# Editing a nanobody against a Bacteroidota acylphosphatase

A tyrosine sits on a beta strand of this Bacteroidota acylphosphatase, offering a broad aromatic surface beside a helix rich in polar side chains. The strand, the helix and the loop between them form the site for the nanobody followed here.

Target sequence: MNSLTRAGITVSGRVQGVGFRMWVKHQARSLDLSGFVRNCPDGSVYVEAEGGKEHVMQLISLCSTGPERSQVVDISYSFMPPTGTPEFIIR

Starting nanobody sequence: QVQLVESGGGLVQAGGSLRLSCTASGYTGIIVIMAWYRQAPGKERELVAAIFLDGSTVYADSVKGRFTISRDNTKNTVSLQMDSLKPEDTAVYYCNAAIRPGGTVKIRVFWGQGTQVTVSS

Folding the sequences together gives this model.
Amino acid sequence: MNSLTRAGITVSGRVQGVGFRMWVKHQARSLDLSGFVRNCPDGSVYVEAEGGKEHVMQLISLCSTGPERSQVVDISYSFMPPTGTPEFIIR
Amino acid sequence: QVQLVESGGGLVQAGGSLRLSCTASGYTGIIVIMAWYRQAPGKERELVAAIFLDGSTVYADSVKGRFTISRDNTKNTVSLQMDSLKPEDTAVYYCNAAIRPGGTVKIRVFWGQGTQVTVSS
């Protein structure tokens, strides 16, 4: 299957200052996903991830839990058109 | 008060099978994701399998072909059928659910207390 899926993901809780962005980059790259992760001014973390549908869905599930130092209280996600992004970065 | 209750863990010889169950109660709204995670001693917690509201499933590469996640919507139960078990599957298995409570747009995340699975060689 070579069609692309892209999702936007927002997590909130104790998610900044706990290694969340580095952790997401590691997970996304191991899943062959491109996109980005950034901290938001309101204390949340925002992720966009693009790749095979199964791997995008795996990343959504992973973000709902976060790394062990984090405490995710809420997650939201939605799908959007792919952009053809070549790599995964921290913004 | 939301509760996730796991059952079905235990001791089994390599090559054997176990079926884990997790029942969600005390919530309103819609369960968007139910998942199993596991954590072995000295290792990070890892996603094992997840099932989404639309019925889509995902599996860790290490368990594909051996484990099957399924959901019984009439009982709000997710199950993990674990076949061809190996000693490296030994871990505490945790149920996890992402739930959108009624009257809200945000998804809340809940964990069970975990159930031990031990696979002897």
């Amino acid at each position: 299957m070579n069609s692309l899926t892209r999702a936007g993901i927002t997590v909130s809780g104790r998610v900044q200052g706990v290694g969340f962005r580095m952790w997401v980059k590691h997970q996304a790259r191991s899943l062959d996903l491109s996109g980005f992760v950034r901290n938001c001014p309101d204390g949340s973390v925002y992720v966009e991830a693009e790749g095979g549908k199964e791997h995008v869905m795996q990343l959504i599930s992973l973000c709902s839990t976060g790394p062990e130092r984090s405490q995710v209280v809420d997650i939201s996600y939605s799908f959007m058109p792919p952009t053809g992004t070549p790599e995964f970065i921290i913004r | 008060q939301v509760q996730l209750v796991e059952s079905g863990g235990g001791l089994v010889q390599a090559g054997g099978s176990l079926r884990l169950s997790c029942t969600a109660s005390g919530y309103t709204g819609i369960i968007v994701i139910m998942a199993w995670y596991r954590q072995a001693p000295g290792k990070e917690r890892e996603l094992v399998a997840a099932i989404f509201l639309d019925g889509s499933t995902v599996y860790a590469d290490s368990v594909k072909g051996r484990f099957t996640i399924s959901r019984d919507n009439t009982k709000n139960t997710v199950s993990l059928q674990m076949d061809s078990l190996k000693p490296e599957d030994t871990a505490v298995y945790y149920c996890n659910a992402a739930i959108r409570p009624g009257g809200t747009v945000k998804i809340r995340v809940f964990w069970g207390q975990g159930t031990q699975v031990t696979v002897s060689s």

Residues are numbered sequentially along each chain, without an antibody numbering scheme. At the start, the binder's CDR3 loop lies along the target strand from Val73 to Tyr77, while CDR2 and framework residues face the helix from Glu54 to Thr65. Each mutant is made from the running best and compared with it. All structures, and all gains, losses and ties, are computed estimates rather than measurements.

1. What do I33M in CDR1 and R108H in CDR3 do together? The mutant comes out behind the start in the prediction. Binder Ile33 only grazes target Ile60, Ser61 and Tyr77, but Arg108 forms a salt bridge with target Asp74 and a hydrogen bond to the backbone of Val73. Histidine, shorter and mostly uncharged, could struggle to replace these links. The mutant cannot be placed reliably, however, and neither edit can be singled out.

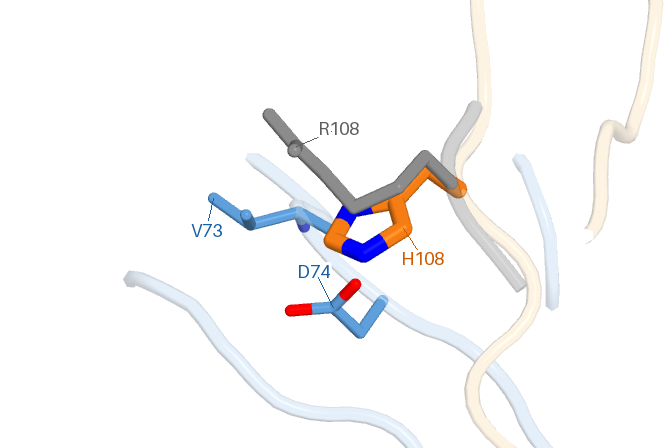
R108H laid onto the earlier design's pose near target Val73 and Asp74, with the old side chain gray, the new one orange and target residues blue. Here and below, any dashes link polar atoms that lie close in one sampled model; the description keeps to bonds found in a majority of the models.

2. How does N96R, at the base of CDR3, fare? It is predicted to bind far worse, so the starting design stays. Binder Asn96 lightly touches target Ser64 and Thr65 at the end of the helix. With arginine there is no dependable model of the complex, perhaps because a long, charged side chain finds too little room against these small hydroxyl-bearing residues.

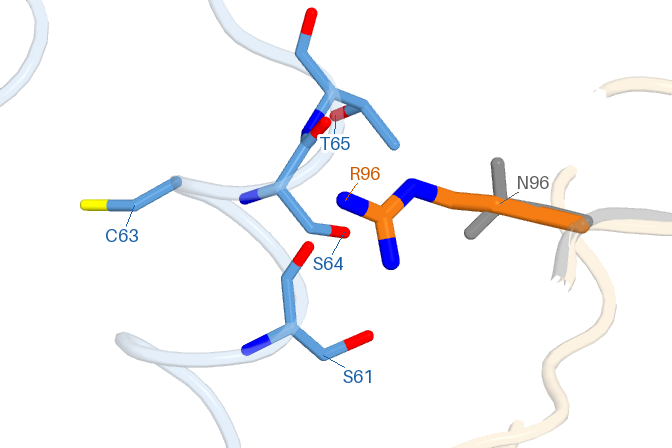
N96R overlaid on the earlier pose, with target Ser61, Cys63, Ser64 and Thr65.

3. What about N96Q at the same position? The modelled interface improves, and this mutant becomes the running best. Glutamine keeps asparagine's neutral amide but extends it by a methylene group, apparently enough to turn a light touch into hydrogen bonds with target Ser64 and Thr65. The gain comes even though binder Val109 loses its packing against Ser64 and binder Glu44 now lies near the like-charged target Glu68.

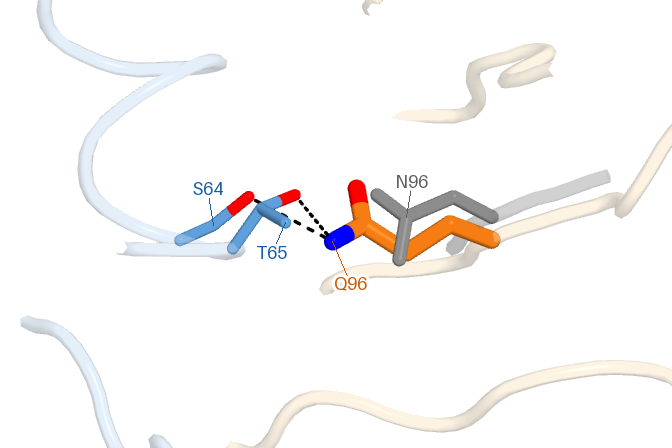
N96Q beside target Ser64 and Thr65.

4. What happens with F52K and T57V in CDR2? The predicted effect is strongly negative. In the running best, binder Phe52 rests against target Met57, while binder Thr57 just brushes target Glu54. The mutant has no trustworthy placement. Putting a charge against a hydrophobic methionine seems the likelier cause, though this pair does not separate the edits.

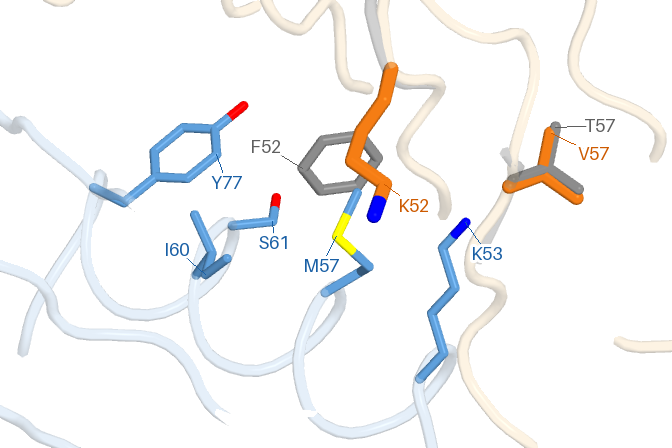
F52K and T57V on the earlier pose, with target Lys53, Met57, Ile60, Ser61 and Tyr77.

5. How does F52I compare with the running best? It is a far poorer predicted binder. Isoleucine is hydrophobic, yet exchanging it for the ring that lies against target Met57 leaves the complex uncertain. This suggests that a greasy side chain is not enough, and that the reach or flat face of phenylalanine matters.

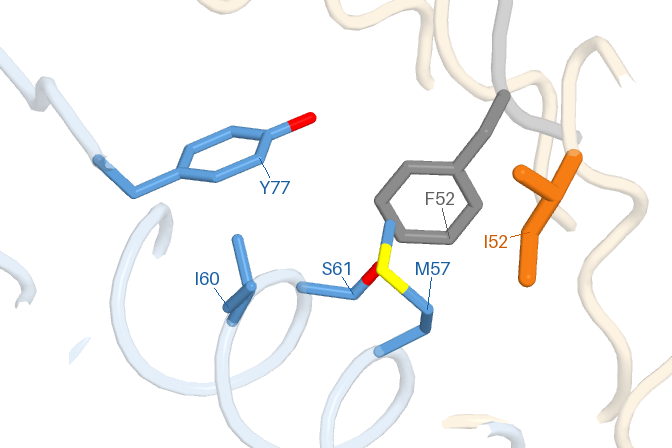
F52I with target Met57, Ile60, Ser61 and Tyr77.

6. What does K106N do in CDR3? The modelled interface deteriorates sharply. Binder Lys106 only skims target Ser12, Asp74 and Ile75 in the running best, and the mutant has no reliable pose, so direct contacts do not explain the size of the drop. One possibility is that a positive charge near the acidic Asp74 helps even without close contact.

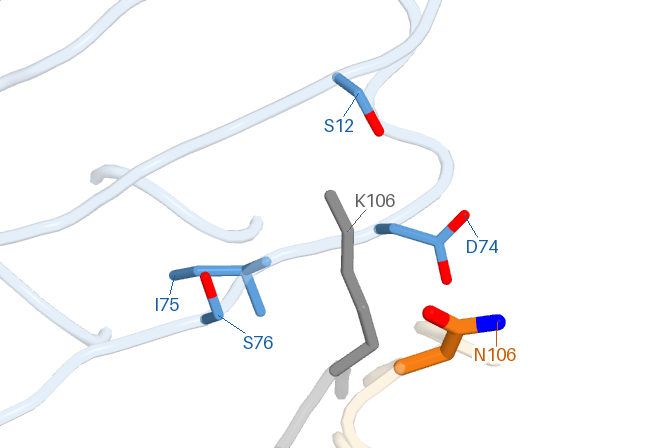
K106N superimposed on the earlier pose, near target Ser12, Asp74, Ile75 and Ser76.

7. Where does Y59L in CDR2 leave the design? It comes out about level in the prediction and is not kept. Leucine, like the tyrosine it replaces, makes only glancing contact with target Glu54 and Gln58, which suggests the ring contributes little. Elsewhere, binder Lys106 settles against target Asp74 while binder Val32 loses its packing with target Tyr77.

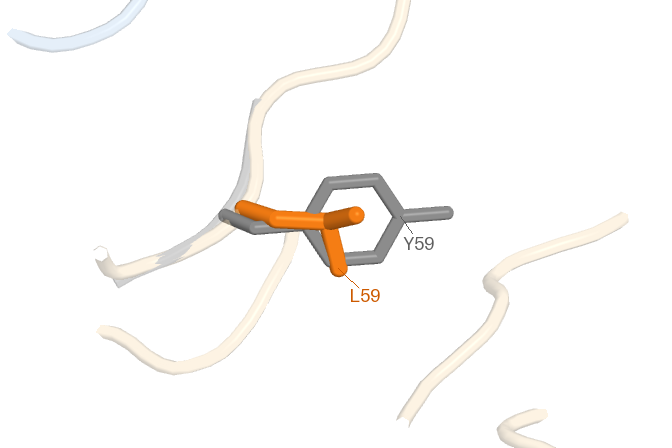
Y59L, with no target residue close enough to be drawn.

8. What comes of I107L, an exchange of isomers in CDR3? The mutant is predicted to bind far better, and I107L joins N96Q in the running best. Both side chains lie against target Ile75 and Tyr77, and the backbone hydrogen bond with Ile75 remains. The new packing is elsewhere: binder Phe52 meets target Ile60, binder Lys106 meets Asp74, and binder Arg108 meets Val73. Moving the side chain's branch point away from the backbone may let the whole nanobody seat more closely.

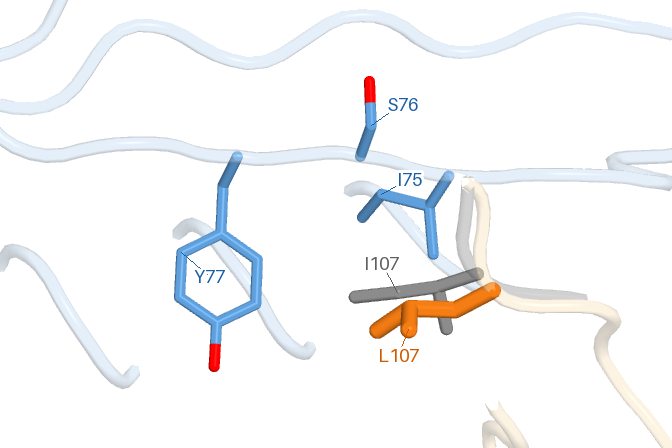
I107L alongside target Ile75, Ser76 and Tyr77.

9. What is the effect of K106R? Predicted binding is essentially unchanged, and lysine stays. Binder Lys106 leans on target Asp74, whereas arginine makes only light contact with Ser12, Asp74, Ile75 and Ser76. Taken with the asparagine mutant, this suggests that a long, positive side chain counts for more here than its exact fit.

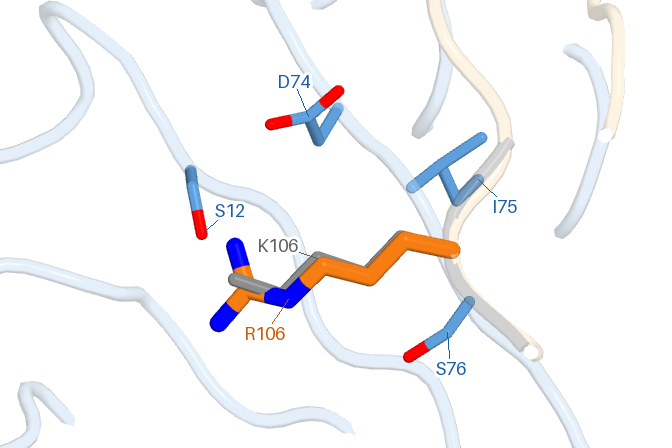
K106R near target Ser12, Asp74, Ile75 and Ser76.

10. How do F52M and Y59N fare as a pair? They come out far behind in the prediction. Binder Phe52 by now nestles among target Met57, Ile60 and Tyr77, while Tyr59 hardly reaches target Glu54 and Gln58. The mutant cannot be positioned with confidence. Flexible methionine may be a poor substitute for a rigid ring, although a contribution from Y59N cannot be excluded.

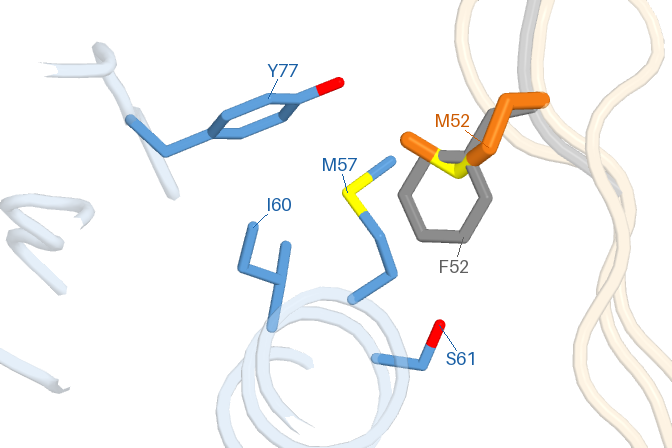
F52M laid onto the earlier pose, with target Met57, Ile60, Ser61 and Tyr77.

11. What if K106R is combined with L107W? The result is a much poorer predicted binder. Locally, little looks amiss: binder Arg106 touches target Asp74 and hydrogen bonds to Ser12, while Trp107 keeps leucine's contacts and adds target Ser76. Farther away, binder Leu47 loses its packing against target Leu62. Since K106R alone is neutral, tryptophan is the likely cause, perhaps because its bulk shifts the nanobody on the helix.

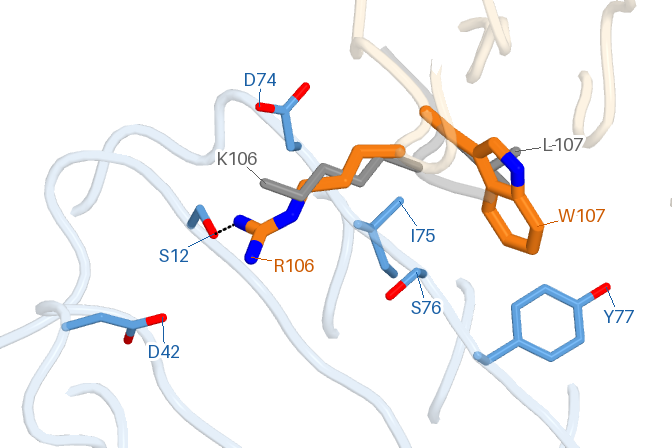
L107W and K106R with target Ser12, Asp42, Asp74, Ile75, Ser76 and Tyr77.

12. What follows from Y59R with V109Y? The predicted effect is large and negative. Binder Val109 sits against target Val73 and shares a backbone hydrogen bond with it, whereas Tyr59 is at the margin, by target Glu54 and Gln58. A bulky tyrosine at 109 could disturb the strand pairing, but with paired edits and no convincing pose, that remains a guess.

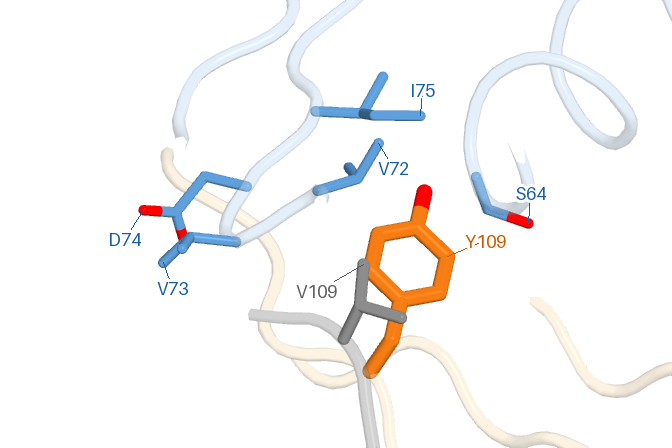
V109Y with target Ser64, Val72, Val73, Asp74 and Ile75.

13. What does trimming a side chain with Y59A do? The modelled interface holds steady, and the running best is unchanged. Alanine grazes target Glu54 and Gln58 much as tyrosine does. Removing the whole ring at no clear cost supports the idea that this side chain does little at the interface.

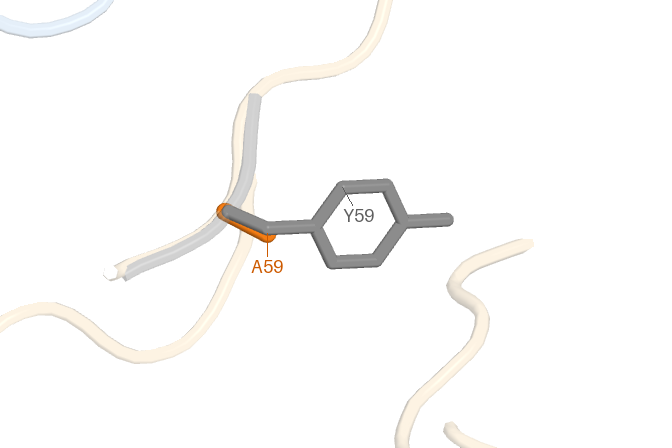
Y59A, with no target residue within drawing range.

14. How does F52I behave now that the binder carries Leu107? Again it is predicted to bind much worse. The phenylalanine being replaced touches target Met57, Ile60 and Tyr77, and the isoleucine mutant finds no reliable arrangement. The gain in CDR3 does not appear to make this ring dispensable.

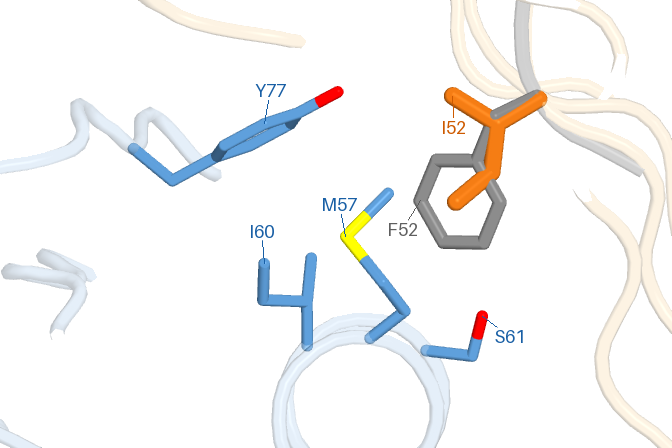
F52I overlaid on the earlier pose, beside target Met57, Ile60, Ser61 and Tyr77.

15. And Y59F, which removes only a hydroxyl group? The predicted effect is neutral, so tyrosine is retained. Phenylalanine has the same faint contact with target Glu54 and Gln58. Aromatic, aliphatic and small side chains thus all fare alike at binder position 59.

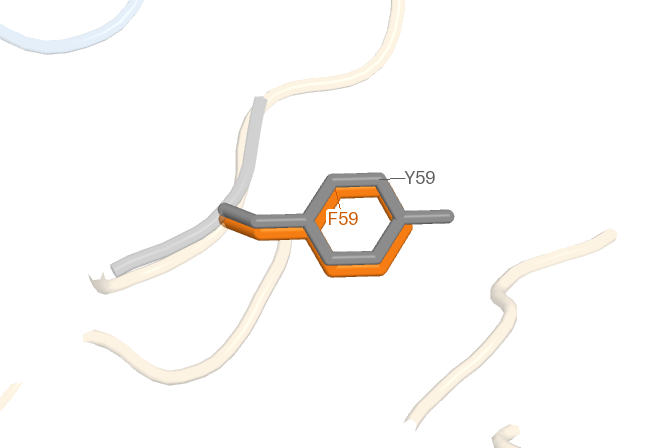
Y59F, with no target residue near enough to show.

16. What happens with V105G in CDR3? The mutant roughly ties in the prediction and is not carried forward. Binder Val105 just brushes target Ile75 and Ser76, and glycine makes no lasting contact with the target. That light touch seems to be worth little.

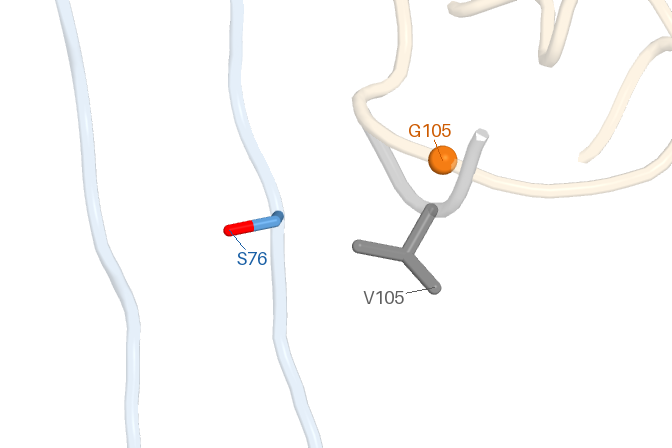
V105G near target Ser76.

17. What do S56Y in CDR2 and A98L in CDR3 do together? The pair comes out ahead in the prediction, and both edits enter the running best. Binder Ser56 scarcely reaches target Lys53 and Met57, but tyrosine lies against Lys53, Glu54 and Met57. Binder Ala98 has no steady contact, but leucine reaches target Ser64 and Ile75. Target Gln58 also gains packing from binder Leu47 and a hydrogen bond from the backbone of Tyr59. In exchange, binder Tyr37 loses a hydrogen bond to target Thr65, and Phe52 draws away from target Ile60 and Tyr77. Both larger side chains plausibly fill unused space, though neither can be credited alone.

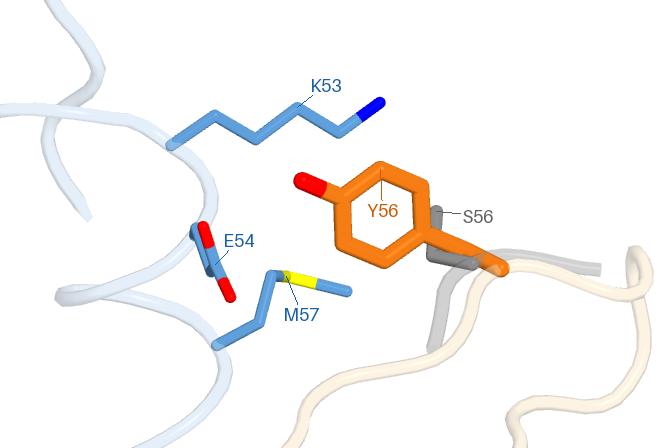
S56Y with target Lys53, Glu54 and Met57.

18. How does the design respond to V58Y with L98M? The modelled interface deteriorates greatly, and neither edit is kept. Binder Val58 contacts target Glu54, Met57 and Gln58; tyrosine adds a hydrogen bond to Gln58 but gives up Met57. Binder Met98 keeps target Ser64 but loses Ile75. Elsewhere, binder Tyr56 parts from target Glu54 and the backbone of Tyr59 loses its bond to Gln58, while binder Val109 regains target Ser64. Lost hydrophobic fit may outweigh the new contacts, but the share due to each edit is unknown.

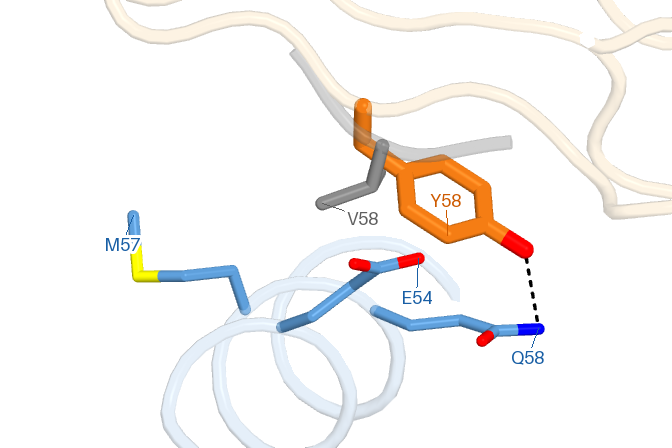
V58Y with target Glu54, Met57 and Gln58.

The overall best is mutant 17, which carries S56Y, N96Q, A98L and I107L. It is predicted to bind far better than the start, and its interface is modelled with confidence.

Final nanobody sequence: QVQLVESGGGLVQAGGSLRLSCTASGYTGIIVIMAWYRQAPGKERELVAAIFLDGYTVYADSVKGRFTISRDNTKNTVSLQMDSLKPEDTAVYYCQALIRPGGTVKLRVFWGQGTQVTVSS

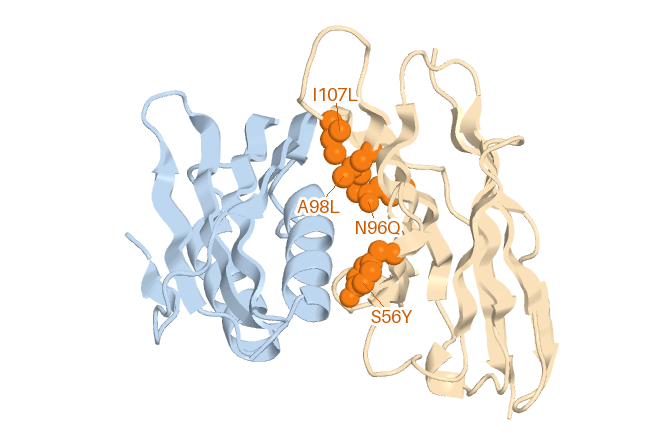
The whole final complex, with the target pale blue, the binder pale orange and side chains that differ from the start as orange spheres.

Along the target strand, the predictions favor a CDR3 that pairs backbone to backbone, binder Leu107 with target Ile75 and binder Val109 with target Val73. Leucine suits position 107 better than isoleucine and, apparently, tryptophan. They also favor positive side chains around target Asp74: lysine or arginine at binder position 106, with Arg108 supplying a salt bridge.

Along the helix, the predictions favor phenylalanine at binder position 52 against target Met57, and glutamine at 96, whose neutral amide reaches target Ser64. Binder Tyr56 and Leu98 are favored as a pair, with Val58 also covering Met57. Framework residues complete the interface: binder Tyr37, Leu47 and Trp111 lie on the helix, Gln39 hydrogen bonds to target Glu68, and Lys64 forms a salt bridge with target Glu54. Binder positions 59 and 105 tolerate the single edits tried.

The predictions argue against replacing the binder's Phe52 ring, putting arginine at 96 or swapping Lys106 for asparagine. Less certainly, because the evidence comes from paired edits, they also disfavor losing Arg108 and placing large aromatic side chains at 58, 107 or 109.